Engineer: The target is an acyl carrier protein from Acidobacteriota: MLFRRYSVSTEEIQQRCIQLIAEQKQILPEAITPATTFNELNVDSLDRVTLAFDVEEIYGIAIPESSLATIHSVGDMAEGIEKAIAMKQADATHTAGEA

The starting minibinder is: SRRYEWRALFRAKNEEERREIYRRFANKLNEIKKKHNLRLEYVLSRKELGVAYEALKKVYADNLPEELERDLDELFKEFQ

Structure prediction before any mutation:
Amino acid sequence: MLFRRYSVSTEEIQQRCIQLIAEQKQILPEAITPATTFNELNVDSLDRVTLAFDVEEIYGIAIPESSLATIHSVGDMAEGIEKAIAMKQADATHTAGEA
Amino acid sequence: SRRYEWRALFRAKNEEERREIYRRFANKLNEIKKKHNLRLEYVLSRKELGVAYEALKKVYADNLPEELERDLDELFKEFQ
């Protein structure tokens, strides 16, 4: 079952974040890297909330409010998503029908 | 200028329903932000979205542009 543990790579998550931000802020994706900060991109608090909801819908995850406050870069965003996916996968193995 | 009640939020039965209310509100508020070329410098938690109106009034020293005020009033009315 190795492929289930590695279905989404860090790089894929980073590229998805870049595309979401590019669409939201109308910035060329080429201008965005994982090291790019939200301040450099003019991402404000509402942008962060909106991006979090988009990510939750795409990946079927829940992003904690504390994560919104700590995310400063595109890479931070991707890392938070990766952690949330890992938590969802752990929950899925737990719910495998054991009563 | 008046305070709005979040009746939909008070009637939410669980965190999932509450999250969906905040999501819909946030998306609509972001469209208003884009339309009016605004920037919200607040540190917003999702449950603090309801104070965005008062935050904008502070930015404009209570002189909100008429079209912006109308858009905000319509948005908040939807979630009463």

Analyst: Every structure and binding effect here is a computational prediction, not a measurement.

Engineer: Binder Leu29 touches target Leu46, and Lys33 pairs with target Asp44 and Asp47. Leu44 grazes target Ser45, and Leu49 meets target Val49. Predict the consequence of p.Leu29Arg + p.Lys33Asp + p.Leu44Ile + p.Leu49Met.

Analyst: Far weaker predicted engagement, with no reliable pose. An acid facing two aspartates may repel them, though no substitution is isolated.

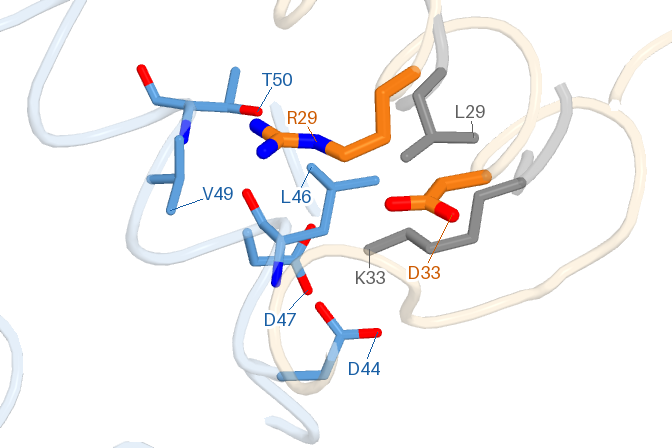
Substitutions p.Lys33Asp + p.Leu29Arg, overlaid on the earlier pose near target Asp44, Leu46 and Asp47, with old side chains gray, new ones orange and target residues blue. The close-ups each come from a single predicted structure, whose polar contacts are dashed; the text goes by what most predictions agree on, which may be fewer bonds.

Engineer: Is p.Leu29Met alone, beside target Leu46, predicted to improve on the working design?

Analyst: No, a predicted step backward. Methionine keeps that contact, so the contacts don't explain the loss.

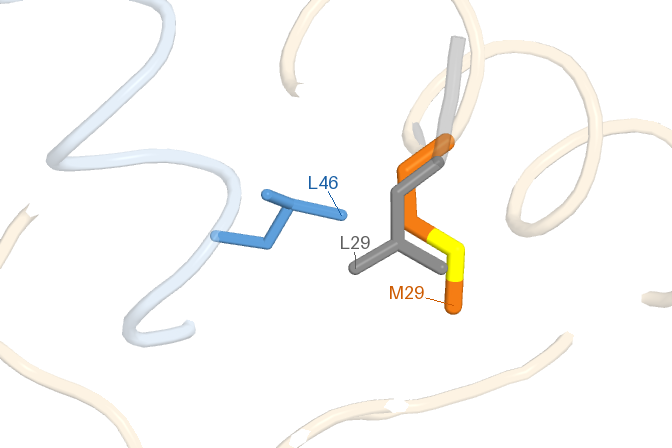
Substitution p.Leu29Met beside target Leu46.

Engineer: Binder Arg23 rests against target Phe53, Leu29 and Asn30 against target Leu46, and Leu44 near target Ser45. Does p.Arg23Glu + p.Leu29His + p.Asn30Met + p.Leu44Gly make a better binder?

Analyst: No, a far worse one in prediction, without dependable docking. Adding acid near an acidic surface and loosening the loop with glycine could both hurt.

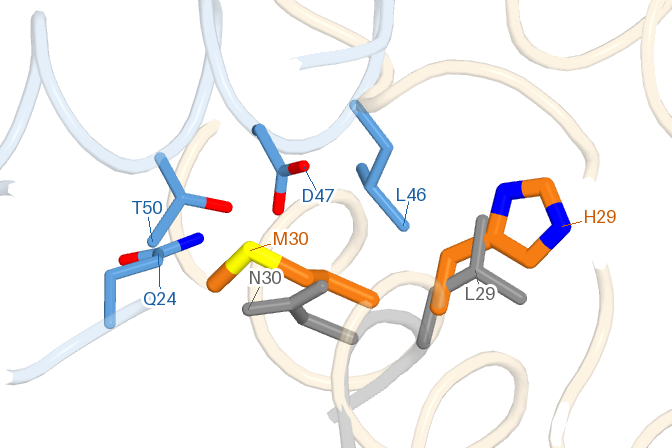
Substitutions p.Asn30Met + p.Leu29His, overlaid on the earlier pose near target Leu46, Asp47 and Thr50.

Engineer: Binder loop residue Arg46 lies against target Val49 and Phe53, salt-bridges Glu56 and Glu65, and hydrogen-bonds to the Ile63 backbone. Could p.Arg46His boost predicted affinity?

Analyst: No, it is predicted to reduce binding, and the pose becomes uncertain. Shorter, mostly neutral histidine presumably cannot span both glutamates.

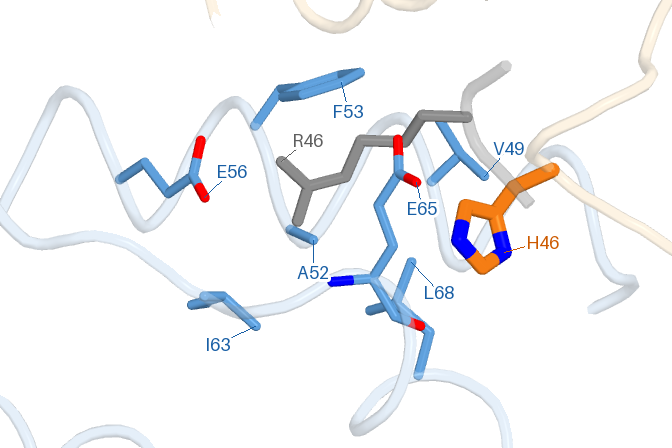
Substitution p.Arg46His amid target Phe53, Glu56, Ile63 and Glu65.

Engineer: Binder Ala26 meets target Phe53, Lys33 the aspartate pair, Arg39 target Asn42 and Asp44, and Tyr42 just reaches target Ser45. Report the expected outcome of p.Ala26Phe + p.Lys33Arg + p.Arg39Glu + p.Tyr42Val.

Analyst: Binding is expected to be impaired, with no trustworthy placement. Crowding at target Phe53 or repulsion from target Asp44 may contribute.

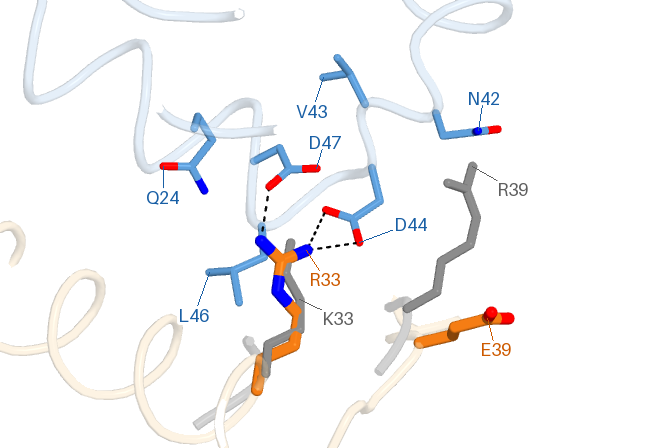
Substitutions p.Lys33Arg + p.Arg39Glu near target Asn42, Asp44 and Asp47.

Engineer: Tyr22, in the binder's second helix, contacts target Phe53. What does p.Tyr22His do to engagement?

Analyst: It is predicted to weaken it, leaving the pose unresolved. A smaller, polar ring may cover the phenylalanine less well.

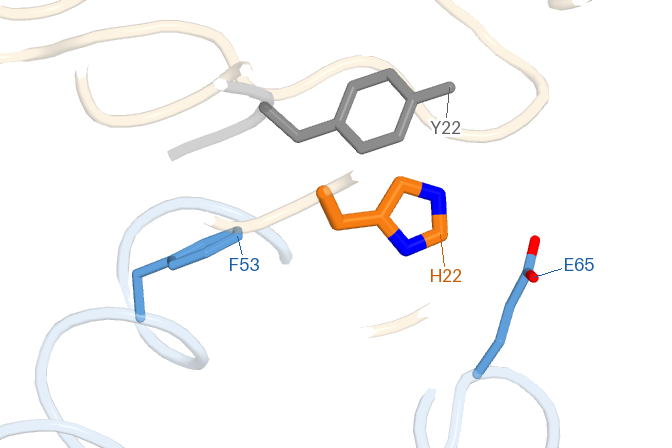
Substitution p.Tyr22His near target Phe53 and Glu65.

Engineer: In the binder's loop, Asn37 makes no lasting target contact and Leu44 skims target Ser45. Is p.Asn37Gly + p.Leu44Val an improvement?

Analyst: Yes, a predicted improvement, and it becomes the working design. Val44's backbone hydrogen-bonds to target Ser45, while binder Asn30 gains a hydrogen bond to target Asp47 and contact with Thr50. Gly37 stays clear of the target. Together they may seat the loop better.

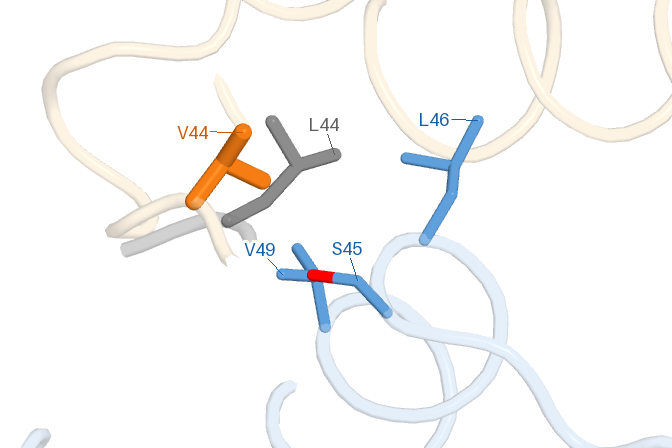
Substitution p.Leu44Val near target Ser45, Leu46 and Val49.

Engineer: Binder Arg23 now touches target Phe53 and salt-bridges Glu57, and binder Ser45 sits against target Glu65. Is p.Arg23Gly + p.Ser45Tyr predicted to make it bind better?

Analyst: No, far worse in prediction, with no convincing pose. Glycine removes those side-chain contacts and may destabilize the helix, while tyrosine may crowd the loop.

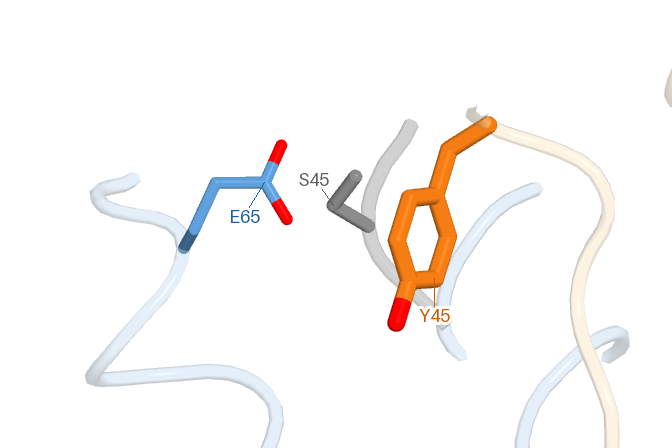
Substitution p.Ser45Tyr, overlaid on the earlier pose beside target Glu65.

Engineer: Glu54, in the binder's third helix, has no persistent target contact. Could p.Glu54Gln boost computed affinity?

Analyst: No, computed binding weakens. Glutamine makes no steady contact either, so any cause is probably indirect.

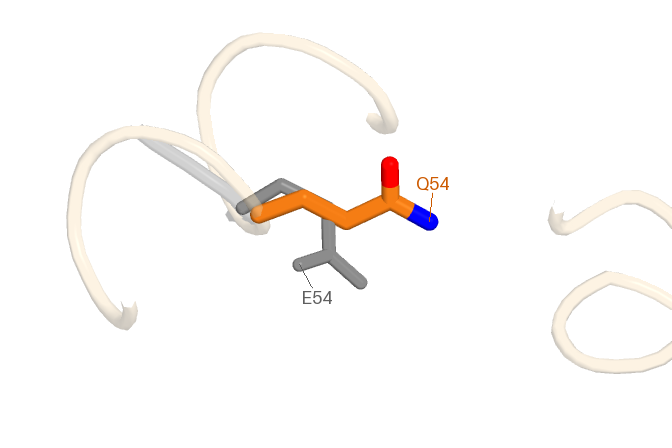
Substitution p.Glu54Gln, with no target residue close enough to draw.

Engineer: Binder Asn27 brushes target Thr50, Asn30 hydrogen-bonds to target Asp47 and Thr50, Val44 to target Ser45, and Arg46 bridges target Glu56 and Glu65. What is expected of p.Asn27Asp + p.Asn30Leu + p.Val44Leu + p.Arg46Ala?

Analyst: Impaired binding is expected. Asp27 still brushes the threonine and Leu30 keeps the packing, but the hydrogen bonds from 30 and 44 vanish. Ala46 holds nothing, and binder Arg19 and Ala26 leave target Phe53. The lost polar network is a plausible cause.

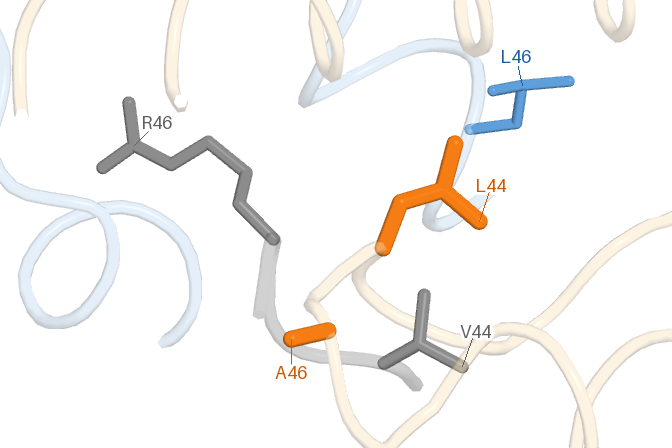
Substitutions p.Arg46Ala + p.Val44Leu near target Leu46, with the old binder overlaid on the new pose.

Engineer: Among binder loop residues, Arg39 touches target Asn42, Tyr42 grazes target Ser45, and Asn14 and Pro65 lack steady contacts. Predict the consequence of p.Asn14Ser + p.Arg39Leu + p.Tyr42Glu + p.Pro65Asn.

Analyst: Stronger predicted engagement, and all four carry forward. Each new residue contacts the target much as the old one did, leaving the gain unexplained.

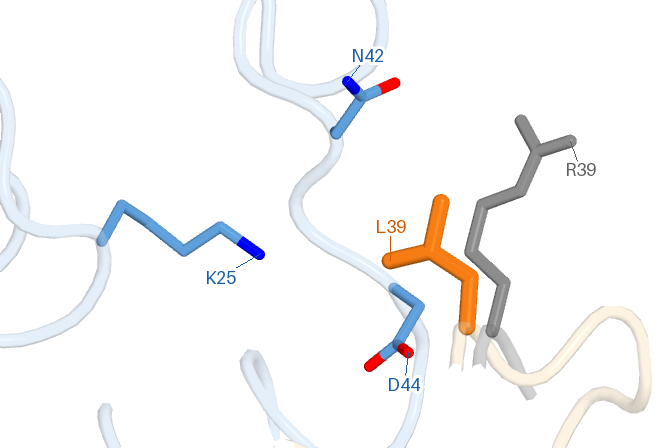
Substitution p.Arg39Leu near target Lys25, Asn42 and Asp44.

Engineer: Binder helix residues Phe25 and Ala55 have no steady target contact. Is p.Phe25Leu + p.Ala55Lys an improvement?

Analyst: No, roughly equal in prediction, so the working design stays. Neither new residue engages the target. Binder Leu39 and Leu40 gain contacts with target Asp44 and Ser45, while Leu29 and Val44 lose packing, perhaps an even trade.

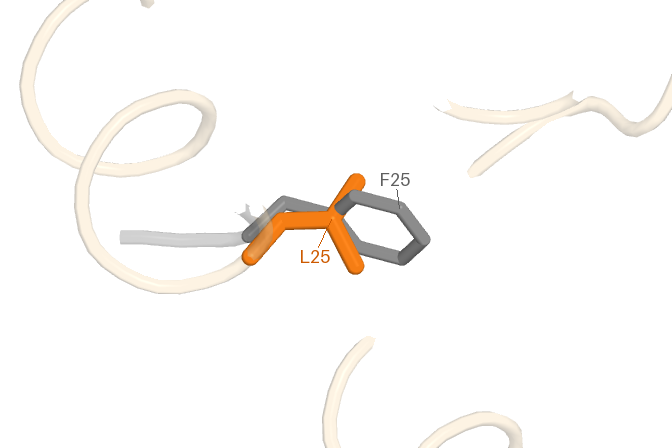
Substitution p.Phe25Leu, with no target residue within drawing range.

Engineer: Binder Glu42 only skims target Ser45. Does p.Glu42Asp make a better binder?

Analyst: No, a far worse one is predicted. Asp42's backbone bonds to target Ser45, but Val44's bond there disappears, as do Leu39's contact with target Asn42 and Lys34's bond to the target Gln24 backbone. The shorter acid may rearrange the loop.

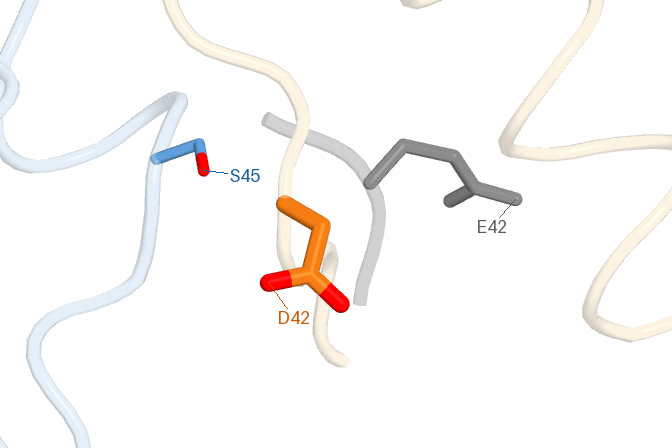
Substitution p.Glu42Asp beside target Ser45.

Engineer: Could p.Glu42Tyr, at that same glancing contact, boost modelled affinity?

Analyst: No, modelled binding drops sharply, and no credible pose emerges. Earlier working designs docked with tyrosine here, so its effect seems to depend on the accompanying substitutions.

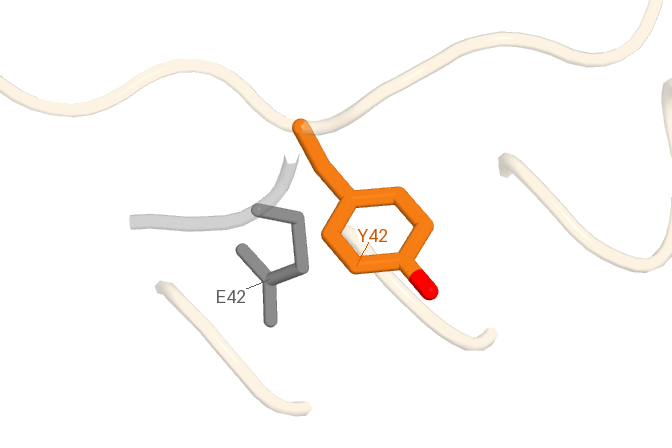
Substitution p.Glu42Tyr, overlaid on the earlier pose, with no target residue near enough to draw.

Engineer: Binder Tyr22 grazes target Phe53, and Leu49 target Leu46 and Val49. Asn30 bonds to target Asp47 and Thr50, and Lys34 to target Gln24. Report the expected outcome of p.Tyr22Glu + p.Asn30Phe + p.Lys34Leu + p.Leu49Tyr.

Analyst: Binding is expected to be severely impaired, without reliable docking. Phenylalanine and leucine cannot supply those side-chain hydrogen bonds, which may be part of the reason.

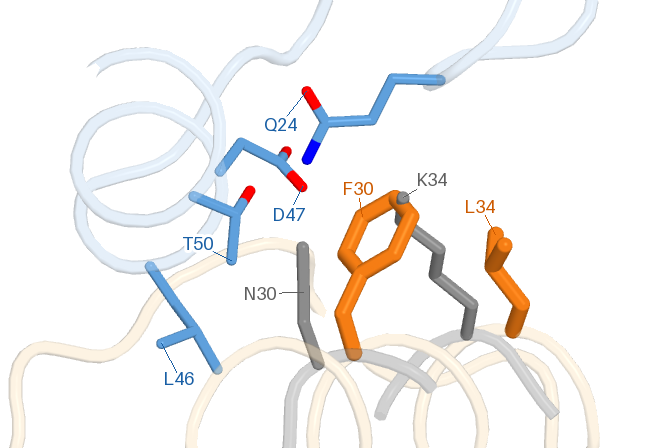
Substitutions p.Asn30Phe + p.Lys34Leu, overlaid on the earlier pose near target Gln24, Asp47 and Thr50.

Engineer: Binder Tyr22 and Ala26 border target Phe53, Lys33 pairs with the aspartates, and Leu39 meets target Asn42. What follows from p.Tyr22Phe + p.Ala26Lys + p.Lys33Tyr + p.Leu39Phe?

Analyst: Far weaker predicted engagement, with no settled pose. Losing the charge at 33 and adding bulk at 26 are both suspects.

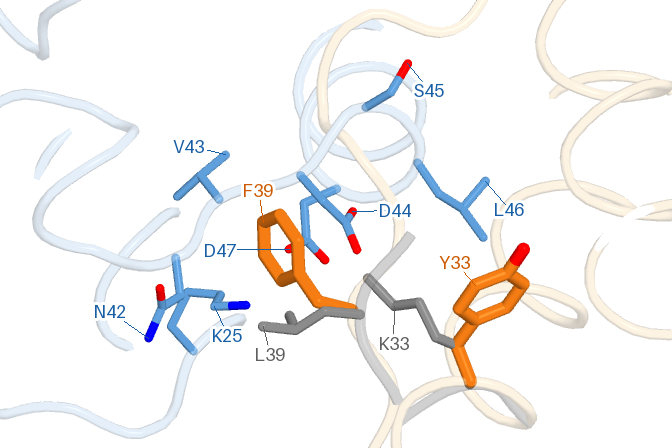
Substitutions p.Lys33Tyr + p.Leu39Phe, overlaid on the earlier pose near target Asn42, Asp44 and Asp47.

Engineer: Binder Arg23 rests on target Phe53, and Leu40's backbone bonds to target Asp44. Is p.Arg23Lys + p.Leu40His an improvement?

Analyst: No, a large predicted step backward. Lys23 keeps the ring contact and salt-bridges target Glu57, His40 bonds to target Asn42, and binder Glu42 pairs with target Arg48. However, the Leu40 backbone bond goes, and binder Asn30 and Lys33 both release target Asp47. Those losses apparently outweigh the gains.

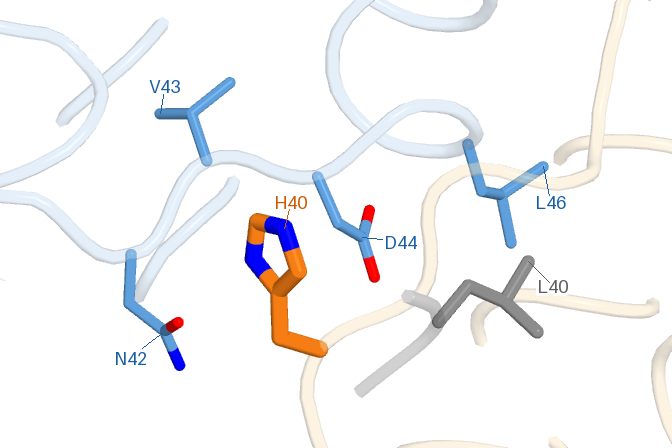
Substitution p.Leu40His near target Asn42, Asp44 and Leu46.

Engineer: Does p.Phe25Leu alone, at a position lacking steady target contact, make a better binder?

Analyst: Yes, it is predicted to, and it is kept. Leu25 stays off the target and binder Leu29 loses contact with target Leu46, so the contacts offer no explanation. The earlier tie suggests p.Ala55Lys offset the benefit.

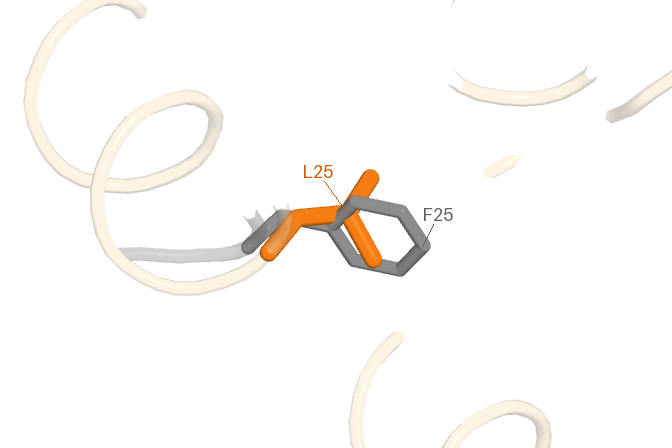
Substitution p.Phe25Leu alone, with no target residue close enough to draw.

Engineer: Which design comes out best?

Analyst: This variant, with a confidently modelled interface and far better predicted binding than the start, carries p.Asn14Ser + p.Phe25Leu + p.Asn37Gly + p.Arg39Leu + p.Tyr42Glu + p.Leu44Val + p.Pro65Asn: SRRYEWRALFRAKSEEERREIYRRLANKLNEIKKKHGLLLEEVVSRKELGVAYEALKKVYADNLNEELERDLDELFKEFQ

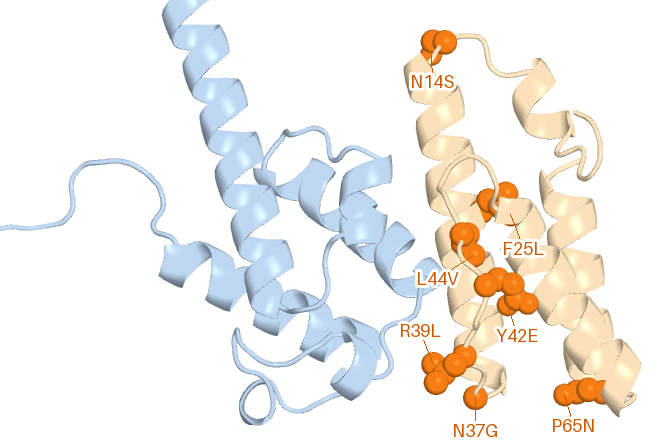
The final complex, target pale blue and binder pale orange, with side chains that differ from the start as orange spheres.

Engineer: What does this target want from a binder?

Analyst: The predictions favor positive charges facing its acids: binder Arg46 at target Glu56 and Glu65, Arg19 at Glu56, and Lys33 at Asp44 and Asp47. Binder Arg19, Arg23 and a small Ala26 cover target Phe53, and Tyr22 beside them is best kept. Binder Asn30 and Lys34 supply hydrogen bonds to target Asp47, Thr50 and Gln24.

In the binder's loop, they favor aliphatic Leu39, Leu40 and Val44, the latter two bonding through their backbones to target Asp44 and Ser45, with glutamate at 42. Away from direct contact, they prefer binder Leu25, Leu29 and Glu54. They argue against removing the positive charges, shortening Glu42, or trading the hold on target Asp47 for new bonds elsewhere. Bulky residues at binder 26 and 30 also look risky, though they appear only alongside other substitutions.